# Designing a minibinder against antibiotic biosynthesis monooxygenase

The surface that the binder covers is a patch of helices, strands and loops on antibiotic biosynthesis monooxygenase from an unclassified Mesorhizobium.

Target sequence: MDYALIRYGVNQADLEDNRALVEKVFEALGEAAPPTVRYLVLELDDGSFVHIVGQNGDSSALTGLAAFKAFAENHAERRSTPAMRSPVKVIGNYRMLADQEAG

Starting binder, 91 residues: SLEKFKKKYQKAKKKLQKHKNDPNVTKEELKEFGNELDWLEFQVLANYNFDPEDEDEDGEGESYEERVAKKTWKFLKRAYKILKKLKKKLQ

In silico complex, binder last:
């Protein structure tokens, strides 16, 4: 599975809207439950958002969701800094998803 | 798919040229075009490996997909600047 890190800043006035749109994407992911997607979004205390995304070939399982299209609308106007993408290699993982299984 | 992505990329290139030269372009057309650009941007960000800081396409280990993504990224940077100017003229 290929992983990428995406980072961007969000205008202070748009932080709540961006957060809400991201939350709706995760609601849609919970319903669709695509097995080919791994996705984590972090909101940093400086107003940045970090998306860590992993996918197995099918690019539409995440970006084809109606909630993702809604999140993407006017995204460039919400950003205070350009989006940056870094390909990543996972070199370690310790119980990042354990809370979901424990329950 | 890469094929669907390339078709939308080529469509966006043509639409940029059309709107640039259209004295009658509307706010609604520019909003729709902005959403098309945003879709392309997130396809590139989420789905295709490339280094956005590497502007050279010298092909050292680059796949065809990486080259398409880099070309699309360069187009997007230019397209957003032009879109901003077009929206400003309508205000």
């Amino acid at each position: 599975m290929d992983y990428a890190l995406i980072r961007y800043g969000v205008n202070q006035a748009d932080l709540e809207d961006n957060r809400a749109l991201v939350e709706k994407v995760f609601e849609a992911l919970g319903e669709a439950a695509p097995p080919t997607v791994r996705y984590l979004v972090l909101e940093l205390d400086d107003g940045s958002f970090v998306h860590i995304v992993g996918q197995n070939g099918d690019s539409s399982a995440l970006t084809g969701l109606a909630a993702f299209k809604a999140f993407a609308e006017n995204h460039a106007e919400r950003r205070s800094t350009p989006a940056m993408r870094s390909p990543v290699k996972v070199i370690g993982n310790y119980r990042m998803l354990a809370d979901q299984e424990a329950g | 798919s890469l094929e669907k992505f390339k078709k939308k990329y080529q469509k966006a290139k043509k639409k940029l040229q059309k709107h640039k030269n259209d004295p009658n372009v509307t706010k609604e057309e520019l909003k729709e075009f902005g959403n098309e650009l945003d879709w392309l941007e997130f396809q590139v960000l989420a789905n295709y490996n490339f280094d956005p800081e590497d502007e050279d396409e010298d092909g050292e280990g680059e796949s065809y997909e990486e080259r398409v993504a880099k070309k699309t990224w360069k187009f997007l940077k230019r397209a957003y600047k032009i879109l901003k100017k077009l929206k400003k003229k309508l205000q």

All structures and outcomes are computed rather than measured, with changes in binding reflecting how a structure prediction rates each interface. Each design is made from the template, meaning the best binder so far. The starting binder cannot be placed reliably on the target, so its contacts are unknown.

1. What does Glu53Asp do in a binder loop? Prediction: the design ranks level with the template. Shortening this acidic side chain leaves the binding mode unresolved, and the replacement is not kept.

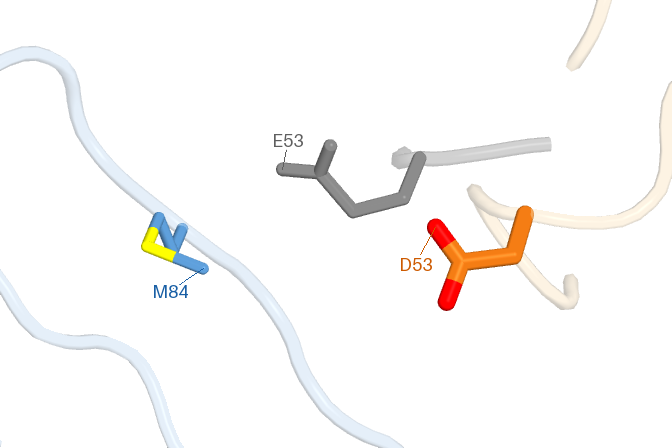
Glu53Asp is shown with target Met84, with the old side chain gray, the new one orange and the target blue. Throughout, dashed lines are the polar contacts of just the one model drawn; some don't hold up in repeat predictions, and the text doesn't count them.

2. What follows from Lys87Glu, a charge reversal in the binder's third helix? Prediction: affinity is expected to stay about the same. No dependable pose emerges, and Lys87 stays.

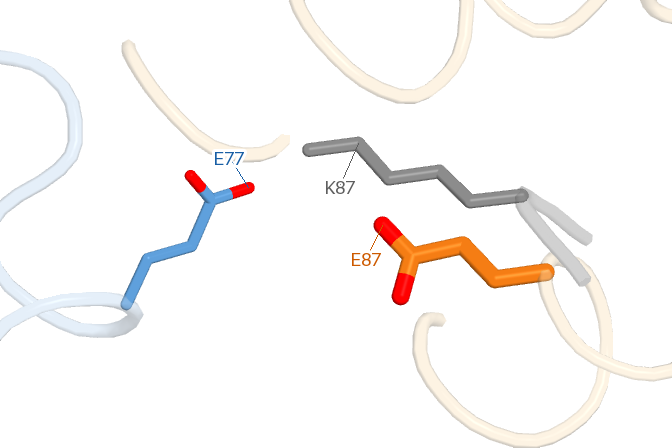
Lys87Glu is shown with target Glu77.

3. How does Val44Phe fare in the binder's second helix? Prediction: it scores alongside the template. The added aromatic bulk does not settle the binder's placement and is not kept.

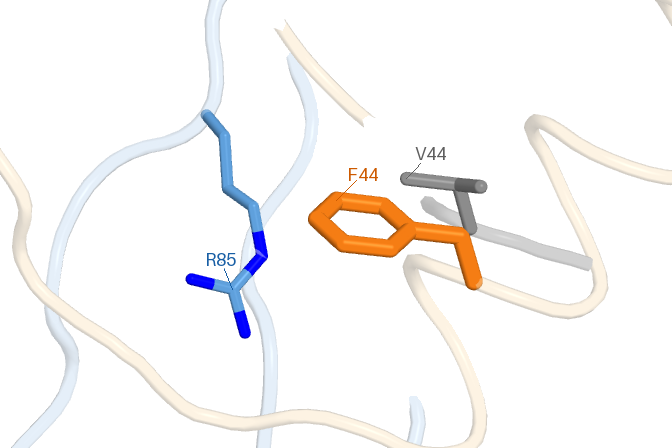
Val44Phe is shown with target Arg85.

4. What happens when Phe42Glu exchanges a ring for an acid in that helix? Prediction: the design ranks lower. Losing a hydrophobic side chain may be the cost, though there are no reliable contacts to confirm it.

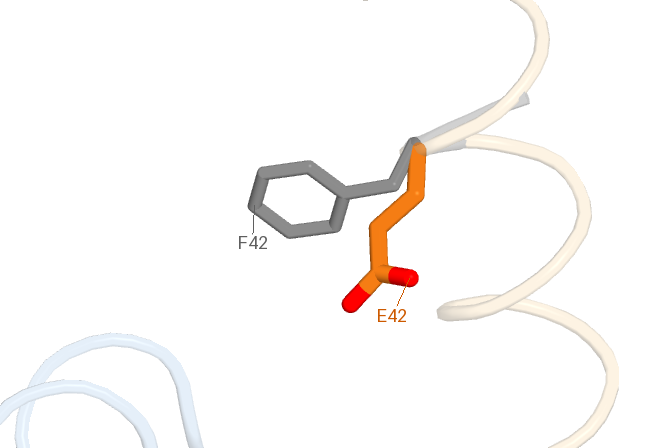
Phe42Glu is shown with the old binder laid onto the new pose and no target residue close enough to draw.

5. What about Glu41Trp, which exchanges the neighboring acid for a large aromatic group? Prediction: this is expected to reduce affinity. With the pose still uncertain, lost charge and added bulk are both possible causes.

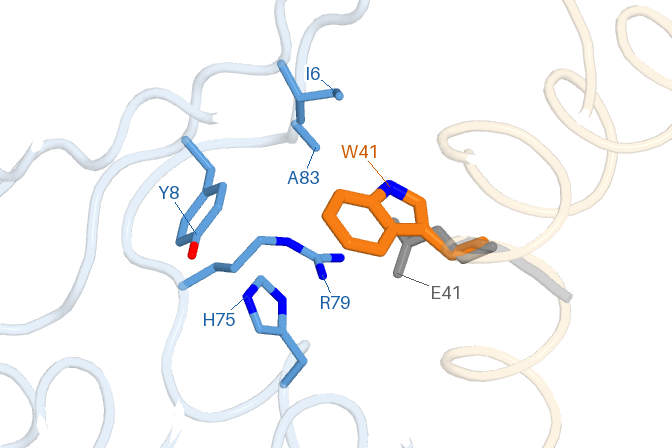
Glu41Trp is shown with target Ile6, Tyr8, His75, Arg79 and Ala83.

6. Does Pro52Glu, in the binder loop, make a difference? Prediction: the ranking hardly moves. Trading rigid proline for a flexible acid leaves the placement undetermined, and Pro52 stays.

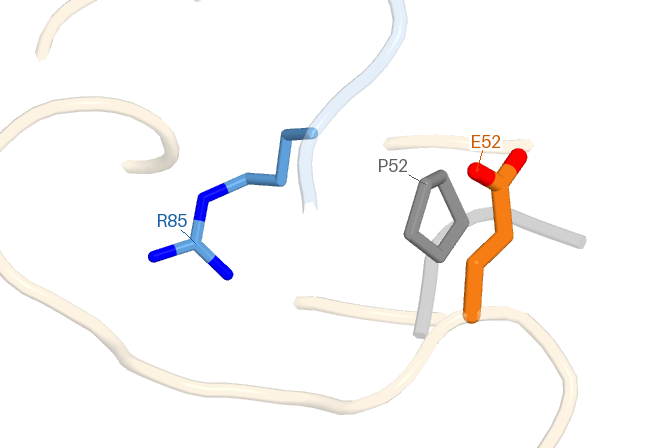
Pro52Glu is shown with target Arg85.

7. What if Glu53Asp is paired with Tyr80Arg in the third helix? Prediction: the pair scores about the same as the template. The binder still lacks a credible pose, and neither replacement is kept.

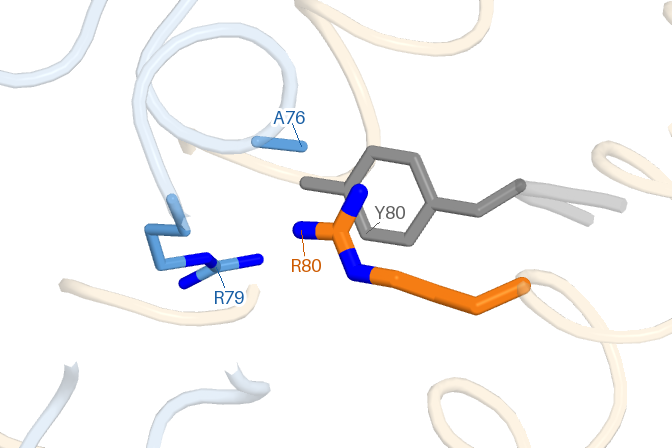
Tyr80Arg is shown with target Ala76 and Arg79.

8. How does the second helix respond to Leu45Tyr? Prediction: the design scores below the template. Tyrosine may be too large or polar here, but the pose is too uncertain to tell.

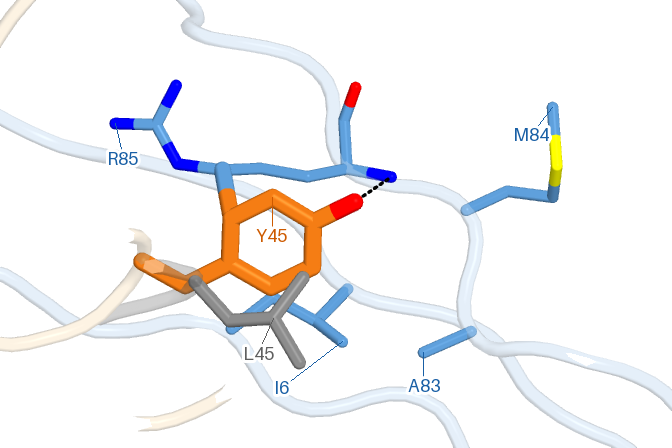
Leu45Tyr is shown with target Ile6, Ala83, Met84 and Arg85.

9. What does Phe42Asp do, with a shorter acid than in design 4? Prediction: modelled affinity decreases. Contacts remain unknown, but losses with both acids suggest that position 42 prefers a nonpolar side chain.

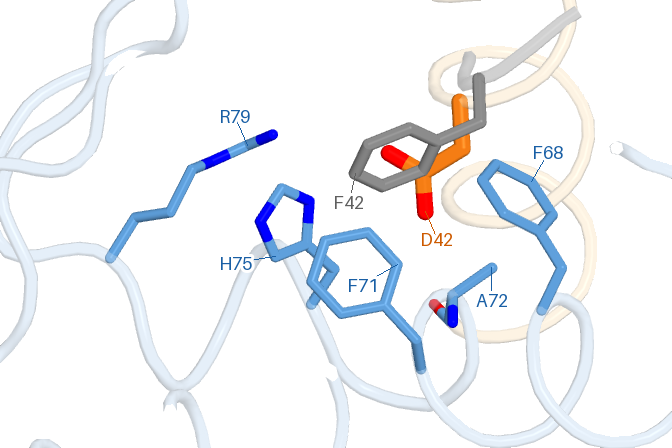
Phe42Asp is shown with target Phe68, Phe71, Ala72, His75 and Arg79.

10. What comes of combining Leu45Ile and Ala46Phe in the second helix? Prediction: the design ranks far higher and becomes the template. The binder now has a defined pose. Its Ile45 rests against target Ile6 and Arg85, with a hydrogen bond from its backbone to Arg85. Its Phe46 nestles among target Ile6, Tyr39, His51, Val53, Leu62, Thr63 and Phe68, while its backbone hydrogen-bonds to target Gln55. The ring plausibly anchors the binder in a largely hydrophobic pocket between strands and helices, although this design cannot divide the credit between the replacements.

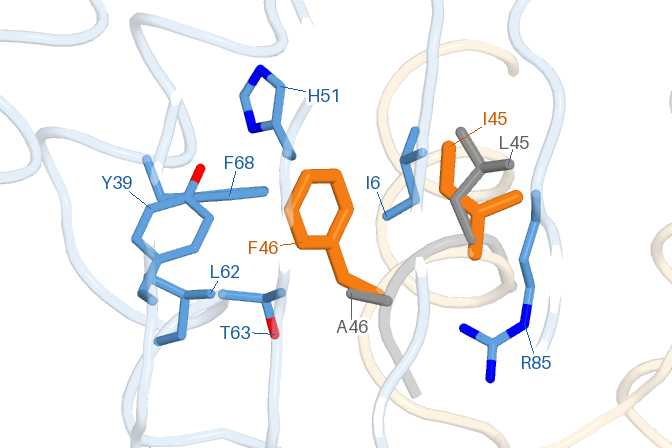
Leu45Ile and Ala46Phe are shown with target Ile6, Tyr39, His51, Leu62, Thr63, Phe68 and Arg85.

11. What do Asn35Phe and Glu41Asp do together? In the template, Asn35 hydrogen-bonds to the backbone of target Asn74, and Glu41 forms a salt bridge with target Arg79. Prediction: the pair is expected to reduce affinity greatly. The pose becomes unreliable again. Phenylalanine cannot supply asparagine's side-chain hydrogen bond, and aspartate has less reach than glutamate, so either could contribute.

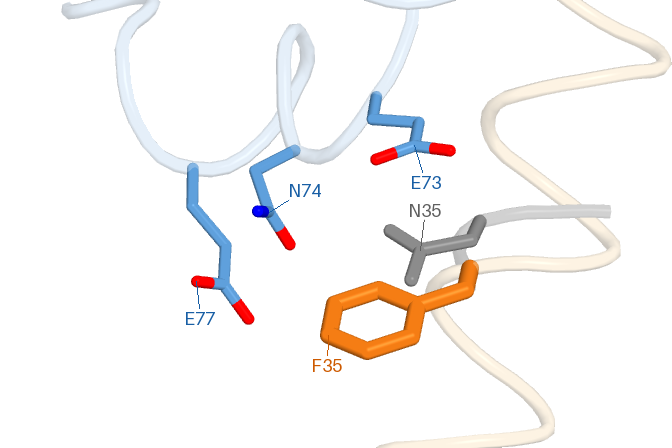
Asn35Phe is shown with target Glu73, Asn74 and Glu77.

12. How does Phe42Leu fare, where the old ring lies against target Phe68, Phe71, Ala72 and His75? Prediction: it scores above the template and is carried forward. Leu42 keeps the same partners. Binder Asp38 gains contact with target Ala76, and binder Ile45 with target Ala83, while binder Phe46 and Phe50 lose touch with target Val53 and Arg85, respectively. Unlike the acids, leucine preserves hydrophobic character, and its smaller size may let the helix settle more comfortably.

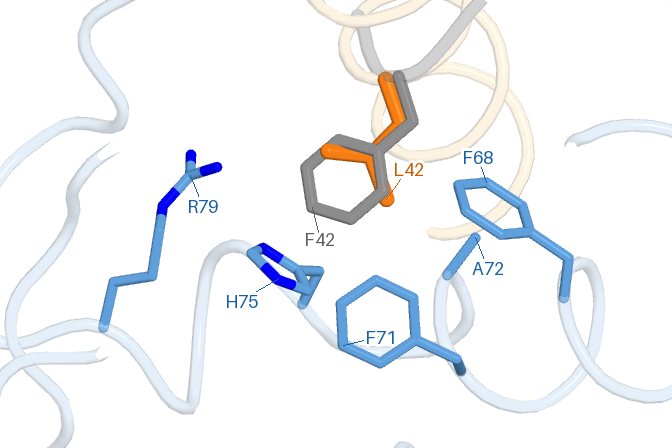
Phe42Leu is shown with target Phe68, Phe71, Ala72, His75 and Arg79.

13. What is the effect of Asp38Ser? Binder Asp38 hydrogen-bonds to the backbone of target Asn74, His75 and Ala76, and sits against the latter two. Prediction: modelled affinity decreases. Ser38 only grazes target Ala72, His75 and Ala76. A carboxylate can accept hydrogen bonds from several backbone amides at once, an arrangement that serine's lone hydroxyl probably cannot reproduce.

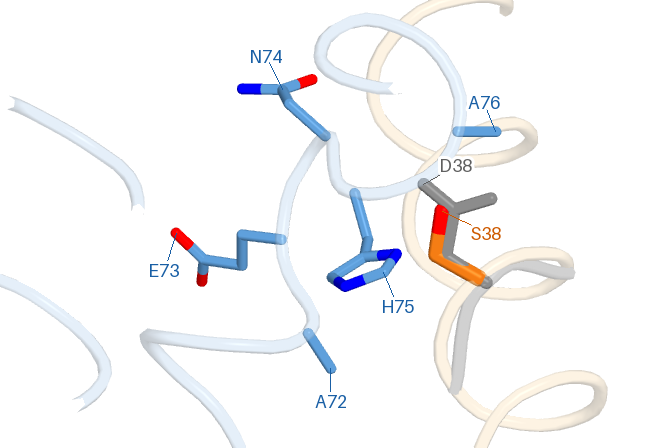
Asp38Ser is shown with target Ala72, Glu73, Asn74, His75 and Ala76.

14. What happens with Phe46Leu, where the ring is surrounded by target Ile6, Tyr39, His51, Leu62, Thr63 and Phe68? Prediction: the design ranks far lower. The binder can no longer be placed with confidence. Hydrophobicity alone seems insufficient in this pocket, which probably needs the volume and flat face of the ring.

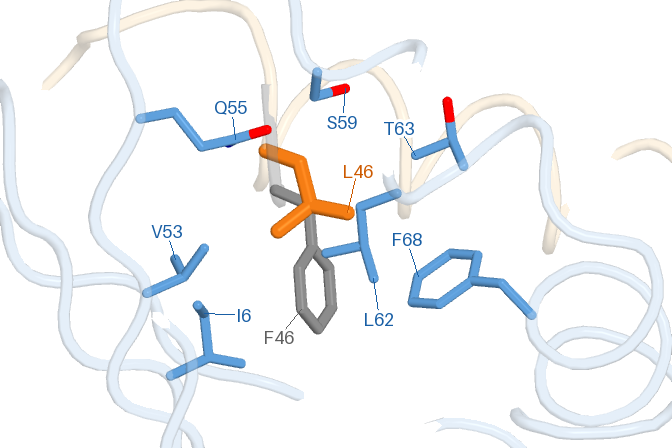
Phe46Leu is shown with target Ile6, Val53, Gln55, Ser59, Leu62, Thr63 and Phe68.

15. How does Asn35Val combine with Glu41Asp? Binder Asn35 touches target Glu73 and hydrogen-bonds to the backbone of target Asn74, while binder Glu41 pairs with target Arg79. Prediction: the design scores far below the template. Val35 makes no lasting target contact, and binder Asp38 loses its hydrogen bonds to target His75 and Ala76, along with its packing against His75. Asp41 retains the salt bridge. This suggests that Asn35 helps hold the nearby hydrogen bonds in place, but neither replacement is tested alone.

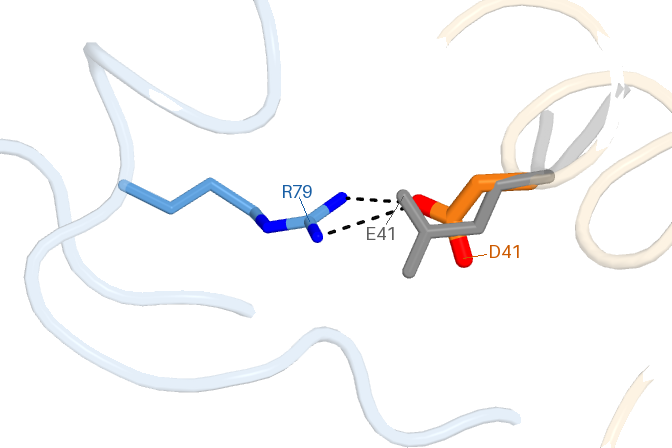
Glu41Asp is shown with target Arg79.

16. What results from Leu42Met with Phe46Ala? Binder Leu42 meets target Phe68, Phe71, Ala72 and His75, and binder Phe46 fills the adjoining pocket. Prediction: expected affinity decreases sharply. No trustworthy pose remains. Emptying the pocket is the likelier cause, given design 14, although methionine's share is unknown.

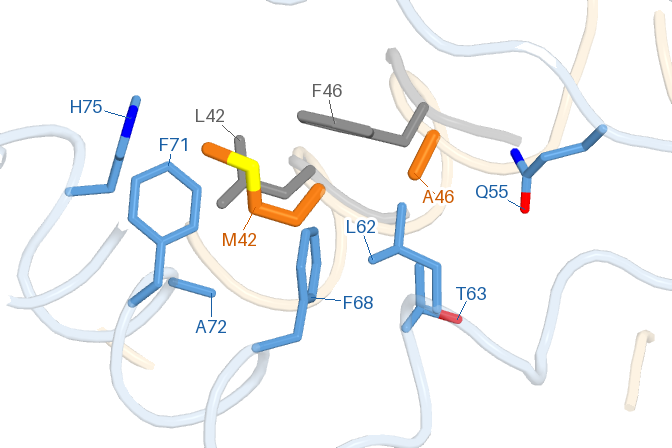
Leu42Met and Phe46Ala are shown with target Gln55, Leu62, Thr63, Phe68, Phe71, Ala72 and His75.

17. What does Trp39Tyr do, where the binder's tryptophan leans on target Lys69? Prediction: it is expected to enhance affinity greatly, and the design becomes the template. Binder Tyr39 keeps that contact, adds target Ala72 and hydrogen-bonds to the backbone of target Thr63. Binder Ile45 also gains packing against target Met84 and Arg85. Meanwhile, binder Gln43 loses its hydrogen bond to target Thr63, and binder Pro52 its contact with target Arg85. Tyrosine probably suits this site because its slimmer ring still packs while presenting a hydroxyl to the target's backbone.

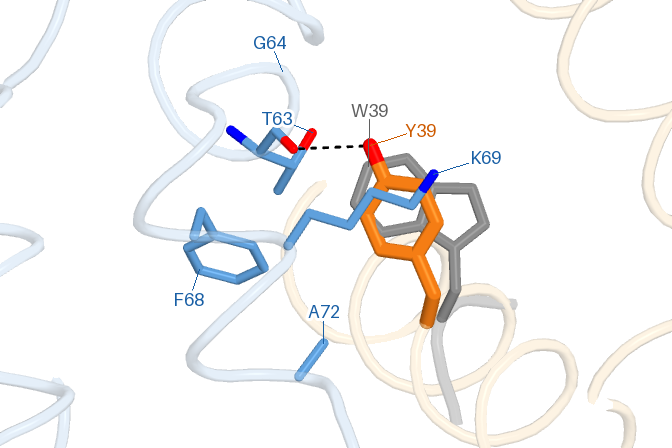
Trp39Tyr is shown with target Thr63, Gly64, Phe68, Lys69 and Ala72.

18. What follows from Gln10Lys with Trp73Tyr? Gln10, in the binder's first helix, has no consistent target partner, and Trp73, in its third, just brushes target Ala83. Prediction: the design ranks about level, so the template stays. Lys10 finds no steady partner either, Tyr73 keeps the faint contact, and binder Ile45 loses touch with target Met84. Both replaced positions appear peripheral.

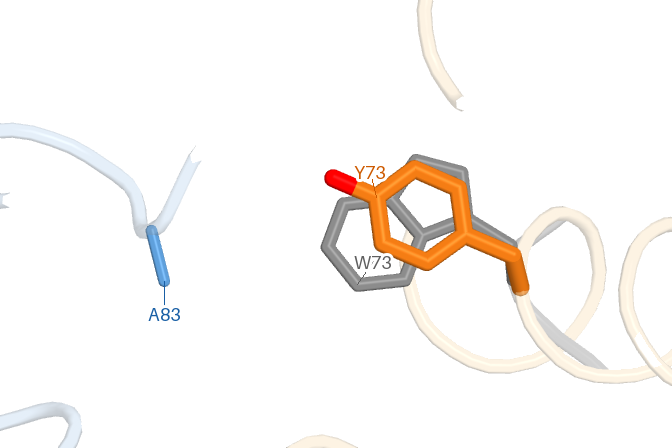
Trp73Tyr is shown with target Ala83.

19. What does Trp73Tyr do alone, at that light contact with target Ala83? Prediction: modelled affinity is essentially unchanged, and the replacement is not kept. Tyr73 again skims Ala83, and binder Ile45 again loses target Met84, suggesting that this packing contributes little.

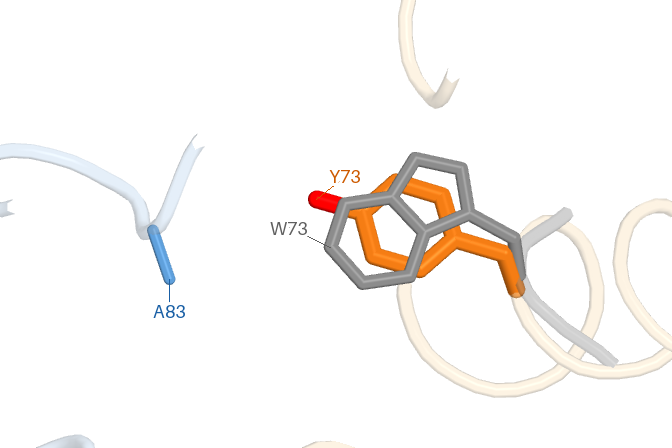
Trp73Tyr alone is shown with target Ala83.

The best binder overall is design 17, which carries Trp39Tyr, Phe42Leu, Leu45Ile and Ala46Phe. It ranks far higher than the starting binder, and its interface is predicted with confidence.

Final sequence: SLEKFKKKYQKAKKKLQKHKNDPNVTKEELKEFGNELDYLELQVIFNYNFDPEDEDEDGEGESYEERVAKKTWKFLKRAYKILKKLKKKLQ

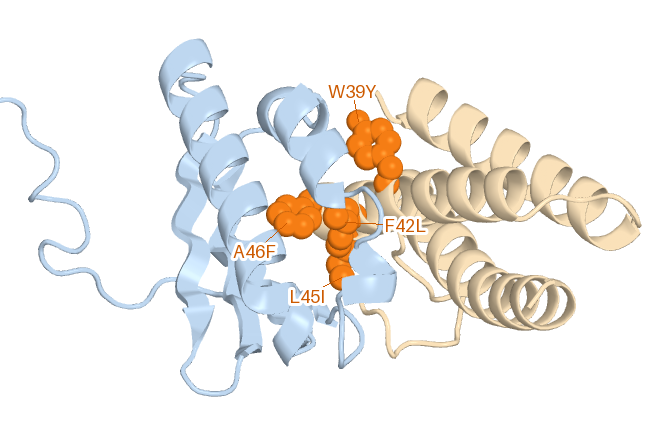
The final complex is shown with the target pale blue, the binder pale orange and side chains that differ from the start as orange spheres.

The predictions favor an interface carried by the binder's second helix, with a hydrophobic center matched in size to the target. Phenylalanine at 46 fills the pocket lined by target Ile6, Tyr39, His51, Leu62, Thr63 and Phe68. Leucine at 42 suits the surface around target Phe68 and Phe71, and tyrosine at 39 combines packing with a hydrogen bond to the target's backbone. Isoleucine at 45 lies against the target's strands, though its separate contribution is untested.

Around that center, the predictions favor aspartate at 38 for the backbone of target Asn74 through Ala76. They also support keeping asparagine at 35 beside it, together with glutamate at 41 facing target Arg79. They disfavor acids at 42, tyrosine at 45, tryptophan at 41, serine at 38, smaller aliphatic residues at 46, and a hydrophobic residue at 35 paired with aspartate at 41. The replacements tried outside the second helix make little predicted difference.